The target was a peptidylprolyl isomerase from the Patescibacteria group.

Target sequence: MENVEVLEQYAIDAALNLDWKKAIEFNQKILIHNKKNVSALLRLGFAYFQNGDLDQAKKSYLKTLKLQPNNTTVKEQLERIKILQEKGAKKNNNINISFDPGLFLEVPGKTKSVVLVNIGQKNILAQLTVGEEVYLKPKKRRVEIRTKNNEYIGRIPDDLSKRLLLFLKAKSRYSVFVKEAGLNQIVIFIREESKGKKISRHISFPLNPLGGTKTEFDGDKNEEEEDLTDEDLLQLDVEKMAANIGNEDKEEYLPYDDDEEDAEE

Starting minibinder sequence: GLKEYTEKEAKELKEERTKKARKEFAEIAKEEGIDIDLEEFYEYYDPLDYVEIGPYEMKDALKEAKEVFKKR

The predicted pose of the binder on its target:
Amino acid sequence: MENVEVLEQYAIDAALNLDWKKAIEFNQKILIHNKKNVSALLRLGFAYFQNGDLDQAKKSYLKTLKLQPNNTTVKEQLERIKILQEKGAKKNNNINISFDPGLFLEVPGKTKSVVLVNIGQKNILAQLTVGEEVYLKPKKRRVEIRTKNNEYIGRIPDDLSKRLLLFLKAKSRYSVFVKEAGLNQIVIFIREESKGKKISRHISFPLNPLGGTKTEFDGDKNEEEEDLTDEDLLQLDVEKMAANIGNEDKEEYLPYDDDEEDAEE
Amino acid sequence: GLKEYTEKEAKELKEERTKKARKEFAEIAKEEGIDIDLEEFYEYYDPLDYVEIGPYEMKDALKEAKEVFKKR
Repeated sequence: MENVEVLEQYAIDAALNLDWKKAIEFNQKILIHNKKNVSALLRLGFAYFQNGDLDQAKKSYLKTLKLQPNNTTVKEQLERIKILQEKGAKKNNNINISFDPGLFLEVPGKTKSVVLVNIGQKNILAQLTVGEEVYLKPKKRRVEIRTKNNEYIGRIPDDLSKRLLLFLKAKSRYSVFVKEAGLNQIVIFIREESKGKKISRHISFPLNPLGGTKTEFDGDKNEEEEDLTDEDLLQLDVEKMAANIGNEDKEEYLPYDDDEEDAEE
Repeated sequence: GLKEYTEKEAKELKEERTKKARKEFAEIAKEEGIDIDLEEFYEYYDPLDYVEIGPYEMKDALKEAKEVFKKR
């Protein structure tokens, strides 16, 4: 286990499985062989940060900057550490993230990675941890993402928000996790847990971008629509038709586990 | 059970992960409208460094490269 290329793959494996303690260990072993290995210093800083070891993360990131003075990733992470330490805030250590190598498993039609827009305050964003569960909060025309303490993180882009609102209104359920957290961008991973019966014909996250993102029916302001109306179903059918016009692939009628997830709700 | 790798297996995995990361960089560049020479980009940005940290940092690296290449 002294070969640097082997150690590098072990370090990457550990990080992908959210095993930050092993990621720290393997990157430290690489640095014994070459203390100026920039990739290992970067990975070590990231692993320390995710493990909550802010002082050690800072040290590793500063060494990285000595070798790559213009590394924007490191500069952002150092700013994030500064925000946490100035506020006297700790990372949210109440999040008990178990190792889950399948947490970010992509399932066509049922999962989607989303870059949030209109992101929130830096002191809230700085506390987020990769793999942390976060929550959809439906609003009138958009879907917000919030922490378990109802703190605002960001907003799902309008096209996807409109689709999610229909699926949520139809009693579909989703789990959402932080996939990447920075001060200027947050990426979440959305996973369909179940789909409502009225919307069972429609895929949560179609493979093609929705062409019908600017539908005219978005102007209806009925706050008492707890059930899907014929107009809501028509809007979804129009969006599906627009996506199919640009779609040459005919093989994806149903998600792989759709019938099992419907049974949960 | 941690899987042990031979040196040959580690090199093959490195190549596989690098190829997957290059594909992801290309997809992000297309989605963001970042029109740069990706083969030149990979001469300065090791795709393997981004495997575990995710698409935000990939996108940021592409934007940085776009600004640098624009001055040429």

All structures and changes in binding described here were predicted, and none was measured.

## Variant 1: positions 4, 17, 52 and 55

The binder received tryptophan in place of Glu4, tyrosine in place of both Arg17 and Glu52, and arginine in place of Pro55. Arg17 had touched target Gln9, Ile12 and Asp13, while Glu52 had rested against target Ala15 and Leu16 and formed a salt bridge with Arg43. Glu4 and Pro55 had only grazed the target.

Versus the starting design, this variant was predicted to be a far weaker binder. It could not be placed reliably on the target. Removing the salt-bridging side chains may have contributed, but no single substitution could be blamed.

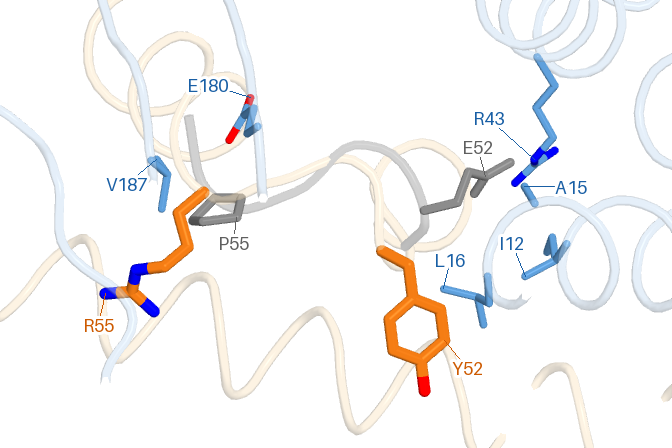
Tyrosine in place of Glu52 and arginine in place of Pro55, overlaid on the earlier pose, with old side chains gray, new ones orange and target residues, including Arg43 and Glu180, blue. Dashes in these pictures mark polar contacts in a single prediction; the text follows the consensus of the predictions, so the two can differ.

## Variant 2: position 17

This variant had only methionine in place of Arg17. The arginine, on the binder's first helix, had hydrogen-bonded to target Gln9, leaned on Ile12 and formed a salt bridge with Asp13.

Upon this substitution, the complex was predicted to form far less readily, and no dependable binding mode emerged. Methionine is long and flexible but uncharged, so it probably could not replace arginine's polar interactions.

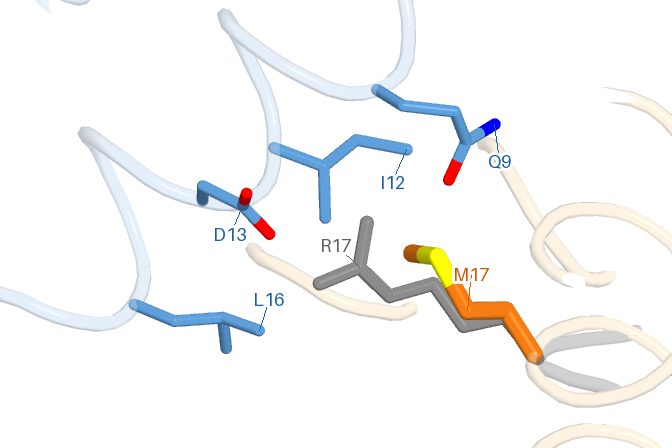
Methionine in place of Arg17, overlaid on the earlier pose beside target Gln9, Ile12 and Asp13.

## Variant 3: position 6

The substitution was isoleucine in place of Thr6, a binder loop residue that had just brushed target Val6.

In the prediction, the binder bearing isoleucine greatly underperformed the starting design, and its position on the target was uncertain. Threonine's faint contact did not explain so large an effect.

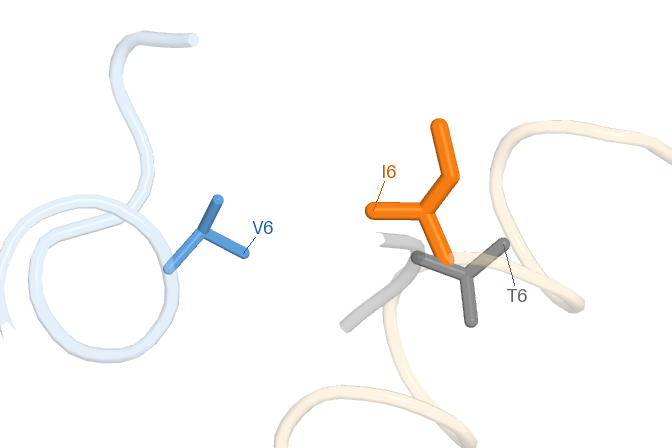
Isoleucine in place of Thr6, overlaid on the earlier pose beside target Val6.

## Variant 4: position 17

Here the binder had lysine in place of Arg17, the partner of target Gln9, Ile12 and Asp13.

For lysine, the computed binding verdict was strongly unfavorable, and the starting design remained the best so far. No trustworthy complex was obtained. Positive charge alone was apparently insufficient, perhaps because arginine's longer reach and broad guanidinium group let it engage target Gln9 and Asp13 together.

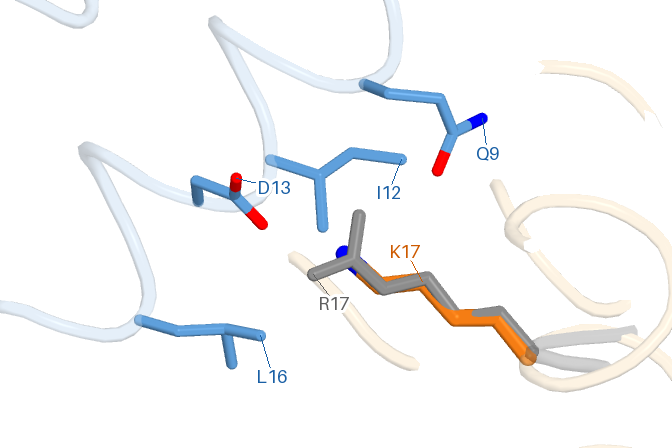
Lysine in place of Arg17, overlaid on the earlier pose beside target Gln9, Ile12 and Asp13.

## Variant 5: position 60

The binder's fourth helix received leucine in place of Asp60, which had made only glancing contact with target Thr72.

Per the model, binding moved sharply upward, and this became the best design so far. Leu60 lay against target Glu76, although binder Glu57 lost its backbone hydrogen bond to target Glu180. Leucine probably helped by removing a negative charge near Glu76 and offering a nonpolar surface to that glutamate's carbon chain.

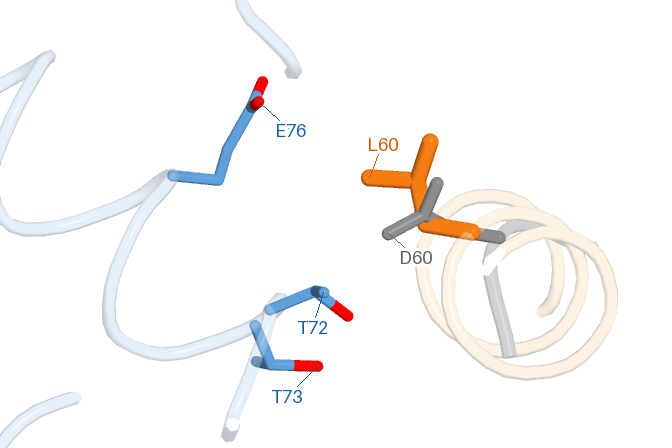
Leucine in place of Asp60, with target Thr72, Thr73 and Glu76.

## Variant 6: positions 4, 48, 53 and 56

The Leu60 design received lysine in place of both Glu4 and Tyr56, glutamine in place of Leu48, and phenylalanine in place of Ile53. On the target, Glu4 had grazed Tyr10, Leu48 had touched Glu8, Ile12 and Arg43, and Ile53 had met Leu42, Phe46 and Thr73. Tyr56 had spanned target Glu76 and the stretch from Glu180 to Gln185.

Together, these substitutions were predicted to make the binder bind worse, and they were dropped. Gln48 hydrogen-bonded to target Glu8 and Gln9, while Phe53 no longer reached target Thr73. Lys56 formed a salt bridge with target Glu76 but gave up tyrosine's other contacts, and binder Glu52 lost its salt bridge to target Arg43. The new polar contacts apparently did not repay these losses.

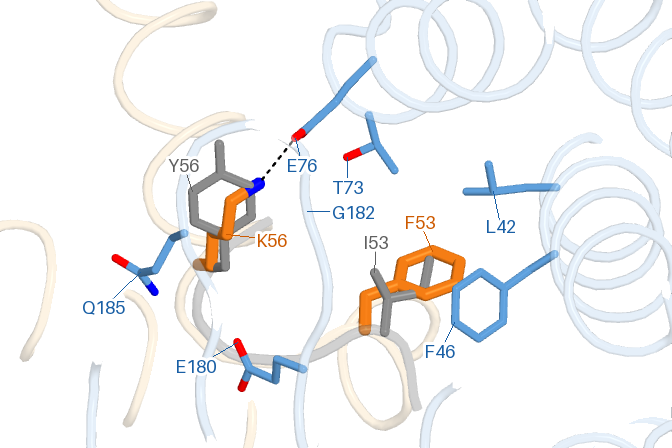
Lysine in place of Tyr56 and phenylalanine in place of Ile53, with target Leu42, Phe46, Glu76 and Glu180.

## Variant 7: positions 49, 52, 56 and 60

This variant combined glutamate in place of Asp49, phenylalanine in place of Glu52, lysine in place of Tyr56 and aspartate in place of Leu60. Asp49 had hydrogen-bonded to target Ser39, Glu52 had paired with target Arg43, and both Tyr56 and Leu60 had touched target Glu76.

Versus the best design so far, it was expected to be a much weaker binder. Glu49 kept the hydrogen bond and Lys56 paired with target Glu76, but Phe52 could form no salt bridge, and Asp60 put a negative charge beside Glu76. That repulsion was a likely contributor, given variant 5, though the other substitutions may also have mattered.

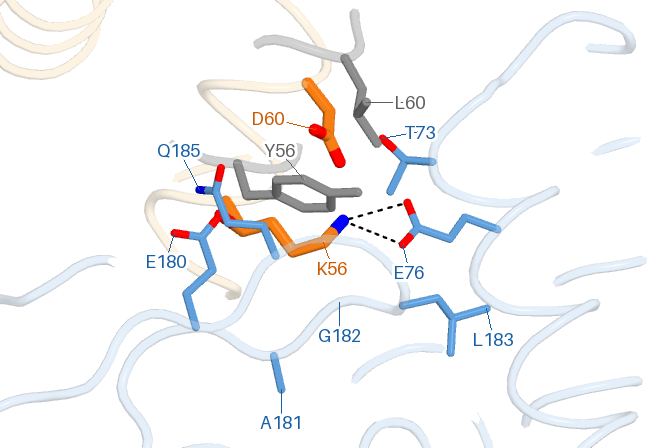
Lysine in place of Tyr56 and aspartate in place of Leu60, with target Glu76, Glu180 and Ala181.

## Variant 8: positions 48, 52, 55 and 65

The binder had glutamate in place of Leu48, phenylalanine in place of both Glu52 and Ala65, and alanine in place of Pro55. Leu48 had covered target Glu8 and Ile12, Glu52 had met target Ala15, Leu16, Arg43 and Phe46, and Pro55 had touched target Glu180. Ala65 had no regular target partner.

With these substitutions, the modelled complex formed far less readily. Neither Glu48 nor Phe65 held a lasting contact, Ala55 stayed against target Glu180, and Phe52 lay on target Ile12, Leu16 and Arg43. Losing both leucine's packing and the salt bridge at position 52 may have hurt, but their effects were not separated.

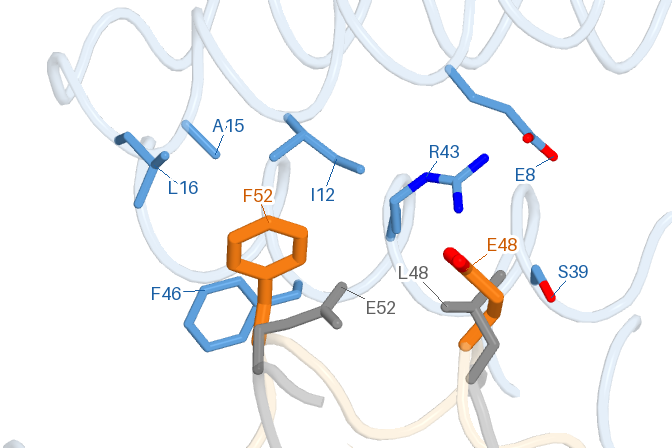
Phenylalanine in place of Glu52 and glutamate in place of Leu48, with target Glu8, Ile12, Leu16 and Arg43.

## Variant 9: positions 46, 48, 53 and 59

The substitutions were asparagine in place of Asp46, isoleucine in place of Leu48, leucine in place of Ile53 and arginine in place of Lys59. Asp46 had skimmed target Ser39, Leu48 and Ile53 had covered surfaces around target Ile12 and Phe46, and Lys59 had hydrogen-bonded to target Gln185.

The binder bearing them was predicted to fall far short of the best design so far. With no reliable arrangement on the target, contacts offered no explanation. Each change was chemically conservative, so side-chain shape may have mattered.

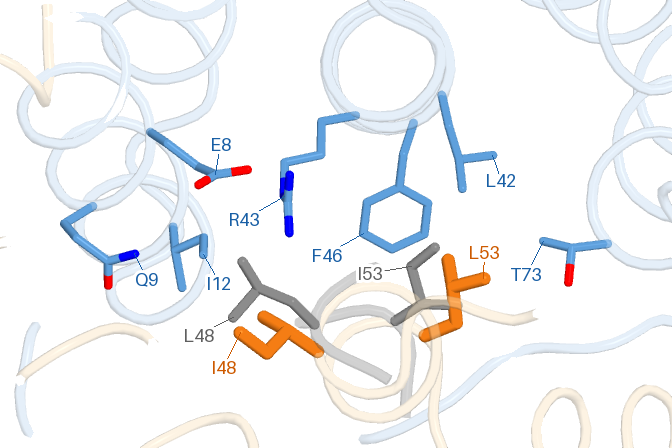
Leucine in place of Ile53 and isoleucine in place of Leu48, overlaid on the earlier pose beside target Ile12, Leu42 and Phe46.

## Variant 10: positions 45, 48, 52 and 55

This variant had arginine in place of both Tyr45 and Pro55, aspartate in place of Leu48 and leucine in place of Glu52. Tyr45 had made no lasting target contact. Leu48 had lain on target Glu8 and Ile12, Glu52 had paired with target Arg43, and Pro55 had touched target Glu180.

For this combination, the predicted binding verdict was favorable, and all four substitutions were carried forward. Leu52 nestled against target Ile12, Ala15, Leu16 and Arg43. Arg45 reached target Gln68, Arg55 made a backbone hydrogen bond with target Glu180, and Asp48 found no steady partner. Leucine plausibly suited the largely nonpolar patch around position 52 even without a salt bridge, though its contribution was not isolated.

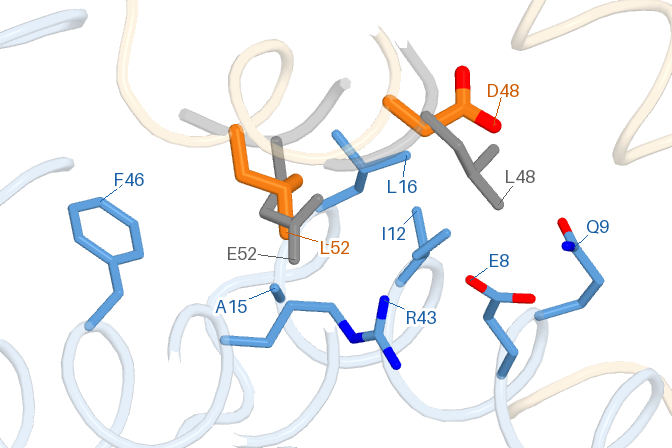
Leucine in place of Glu52 and aspartate in place of Leu48, with target Ile12, Ala15, Leu16 and Arg43.

## Variant 11: position 48

The binder received leucine in place of Asp48, which had held no steady contact. This restored the starting residue.

Per the model, binding moved upward relative to the best design so far, and leucine was kept. Leu48 again covered target Glu8 and Ile12. Binder Lys14 regained a salt bridge to target Glu5, Leu52 reached target Phe99, and Tyr56 recovered its hydrogen bond to target Glu76. A nonpolar side chain probably suited Ile12 and avoided repelling Glu8, suggesting that variant 10 had improved despite its aspartate.

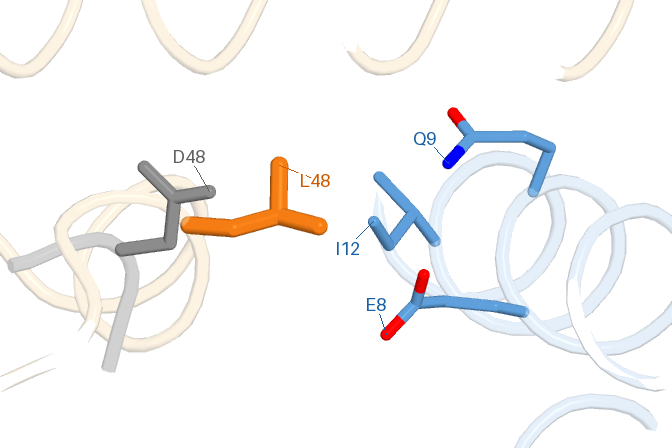
Leucine in place of Asp48, with target Glu8, Gln9 and Ile12.

## Variant 12: position 60

The substitution was methionine in place of Leu60, which had rested on target Glu76 and made a backbone hydrogen bond with Thr72.

Methionine was predicted to make the binder bind about as well as before, so leucine stayed. Met60 lay against target Thr72, Thr73 and Glu76. The site seemed to accept either uncharged, nonpolar side chain.

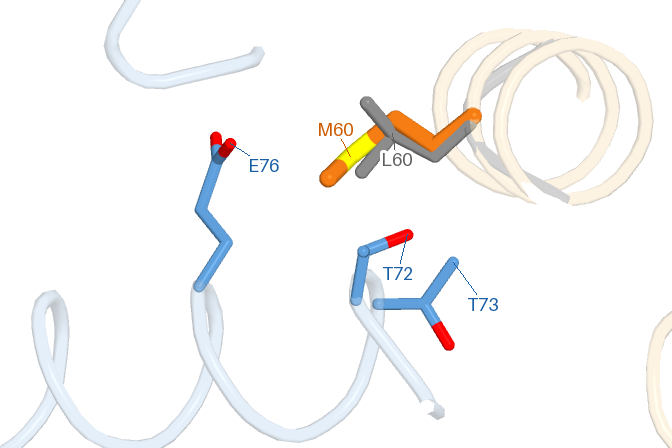
Methionine in place of Leu60, with target Thr72, Thr73 and Glu76.

## Variant 13: positions 52, 55, 56 and 68

The binder had methionine in place of Leu52, tryptophan in place of Arg55, leucine in place of Tyr56 and glutamine in place of Val68. Leu52 had touched target Ala15, Leu16, Arg43, Phe46 and Phe99. Arg55 had formed a salt bridge with target Glu180, Tyr56 had hydrogen-bonded to target Glu76, and Val68 had grazed target Asn70.

Versus the best design so far, this variant was computed to be much the weaker binder. Met52 missed target Leu16 and Phe99, Leu56 did not reach target Glu76, and the salt bridges from binder positions 55 and 59 to Glu180 disappeared. These losses probably outweighed gains such as Gln68's hydrogen bond to target Asn70.

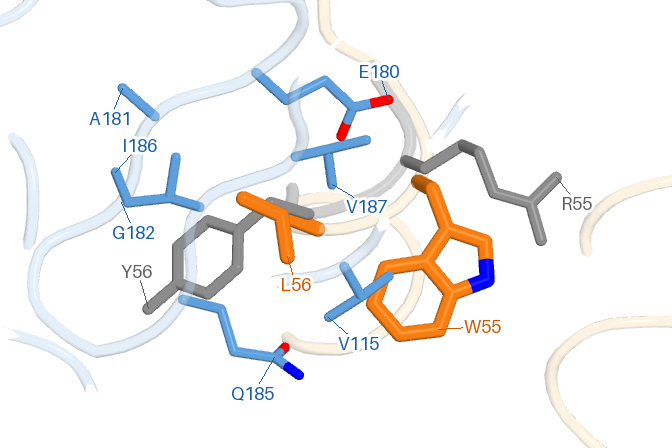
Leucine in place of Tyr56 and tryptophan in place of Arg55, with target Glu180, Gln185 and Val187.

## Variant 14: positions 46, 52, 53 and 59

This variant combined asparagine in place of Asp46, phenylalanine in place of Leu52, leucine in place of Ile53 and isoleucine in place of Lys59. Asp46 had brushed target Ser39, Leu52 had filled the patch around target Leu16, Ile53 had touched target Phe46, and Lys59 had engaged target Glu180 and Gln185.

Upon these substitutions, the complex was predicted to form less readily. Asn46 and Leu53 kept their predecessors' contacts, but Phe52 missed target Leu16 and Phe99, and Ile59 had no stable partner. Binder Leu2 also lost its packing. Any of these losses could have contributed.

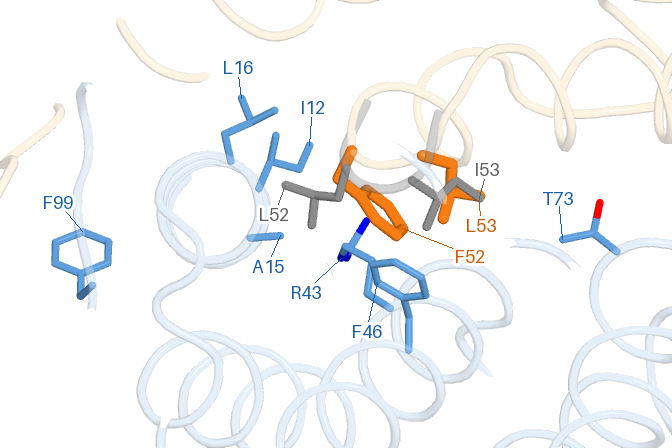
Phenylalanine in place of Leu52 and leucine in place of Ile53, with target Leu16, Arg43, Phe46 and Phe99.

## Variant 15: position 13

The binder's first helix received asparagine in place of Leu13, which had leaned on target Gln9.

In the prediction, the binder bearing asparagine performed much like the best design so far, and leucine was retained. Asn13 still touched Gln9 and added a hydrogen bond to it, which may merely have replaced bonds to water.

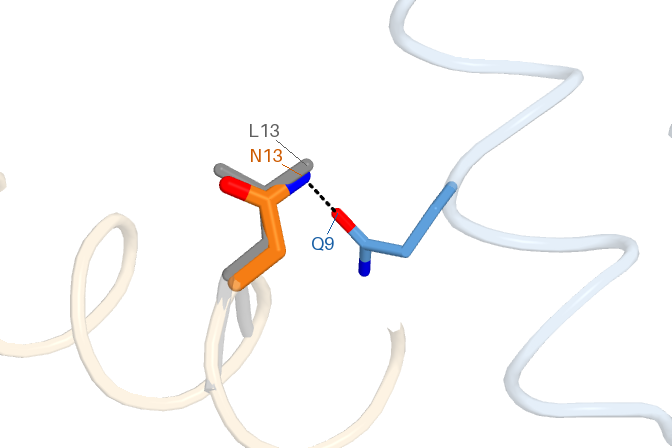
Asparagine in place of Leu13, with target Gln9.

## Variant 16: position 2

The substitution was arginine in place of Leu2, a binder loop residue that had lain against target Asp13, Ala14 and Phe26.

For arginine, the computed binding verdict was roughly neutral, and it was not adopted. Arg2 made no persistent target contact, suggesting that the packing at this end of the chain contributed little.

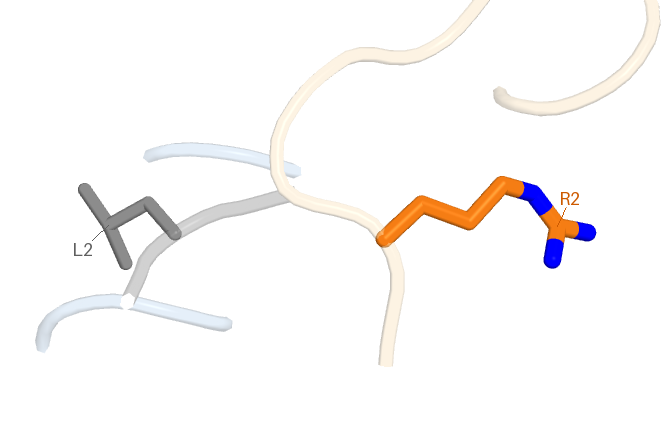
Arginine in place of Leu2, with the old binder overlaid on the new pose and no target residue near enough to draw.

## What the predictions favored

Variant 11 was the best design overall, with far better predicted binding than the start, from which it differed by Arg45, Leu52, Arg55 and Leu60.

Final sequence: GLKEYTEKEAKELKEERTKKARKEFAEIAKEEGIDIDLEEFYEYRDPLDYVLIGRYEMKLALKEAKEVFKKR

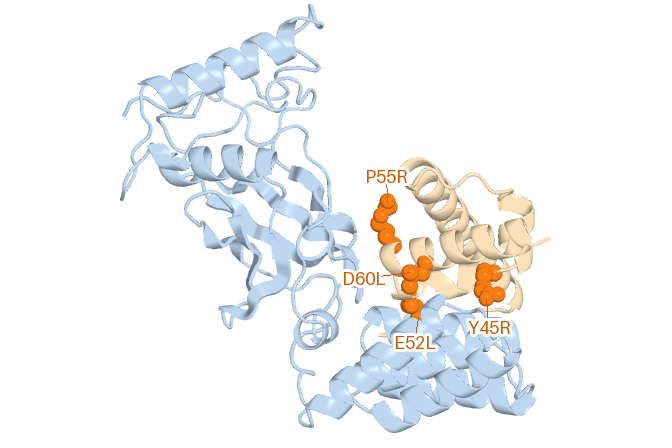
The final complex, with the target pale blue, the binder pale orange and side chains that differ from the start as orange spheres.

Single substitutions gave the clearest guidance. The predictions favored arginine at binder position 17 facing target Gln9 and Asp13, leucine at 48 against target Glu8 and Ile12, and leucine or methionine at 60 beside target Glu76. They also favored keeping binder Thr6, for reasons the contacts did not reveal, while positions 2 and 13 tolerated the changes tried.

Combined substitutions gave less certain support to leucine at 52 on the patch around target Leu16 and Phe46, tyrosine at 56 between target Glu76 and Gln185, and positive side chains at 55 and 59 near target Glu180. Variants with aromatic residues at 52 or without Tyr56 all fared worse, though always alongside other changes. The choices most clearly disfavored by the predictions were aspartate at 48 or 60, both near target glutamates, isoleucine at 6, and methionine or even lysine in place of Arg17.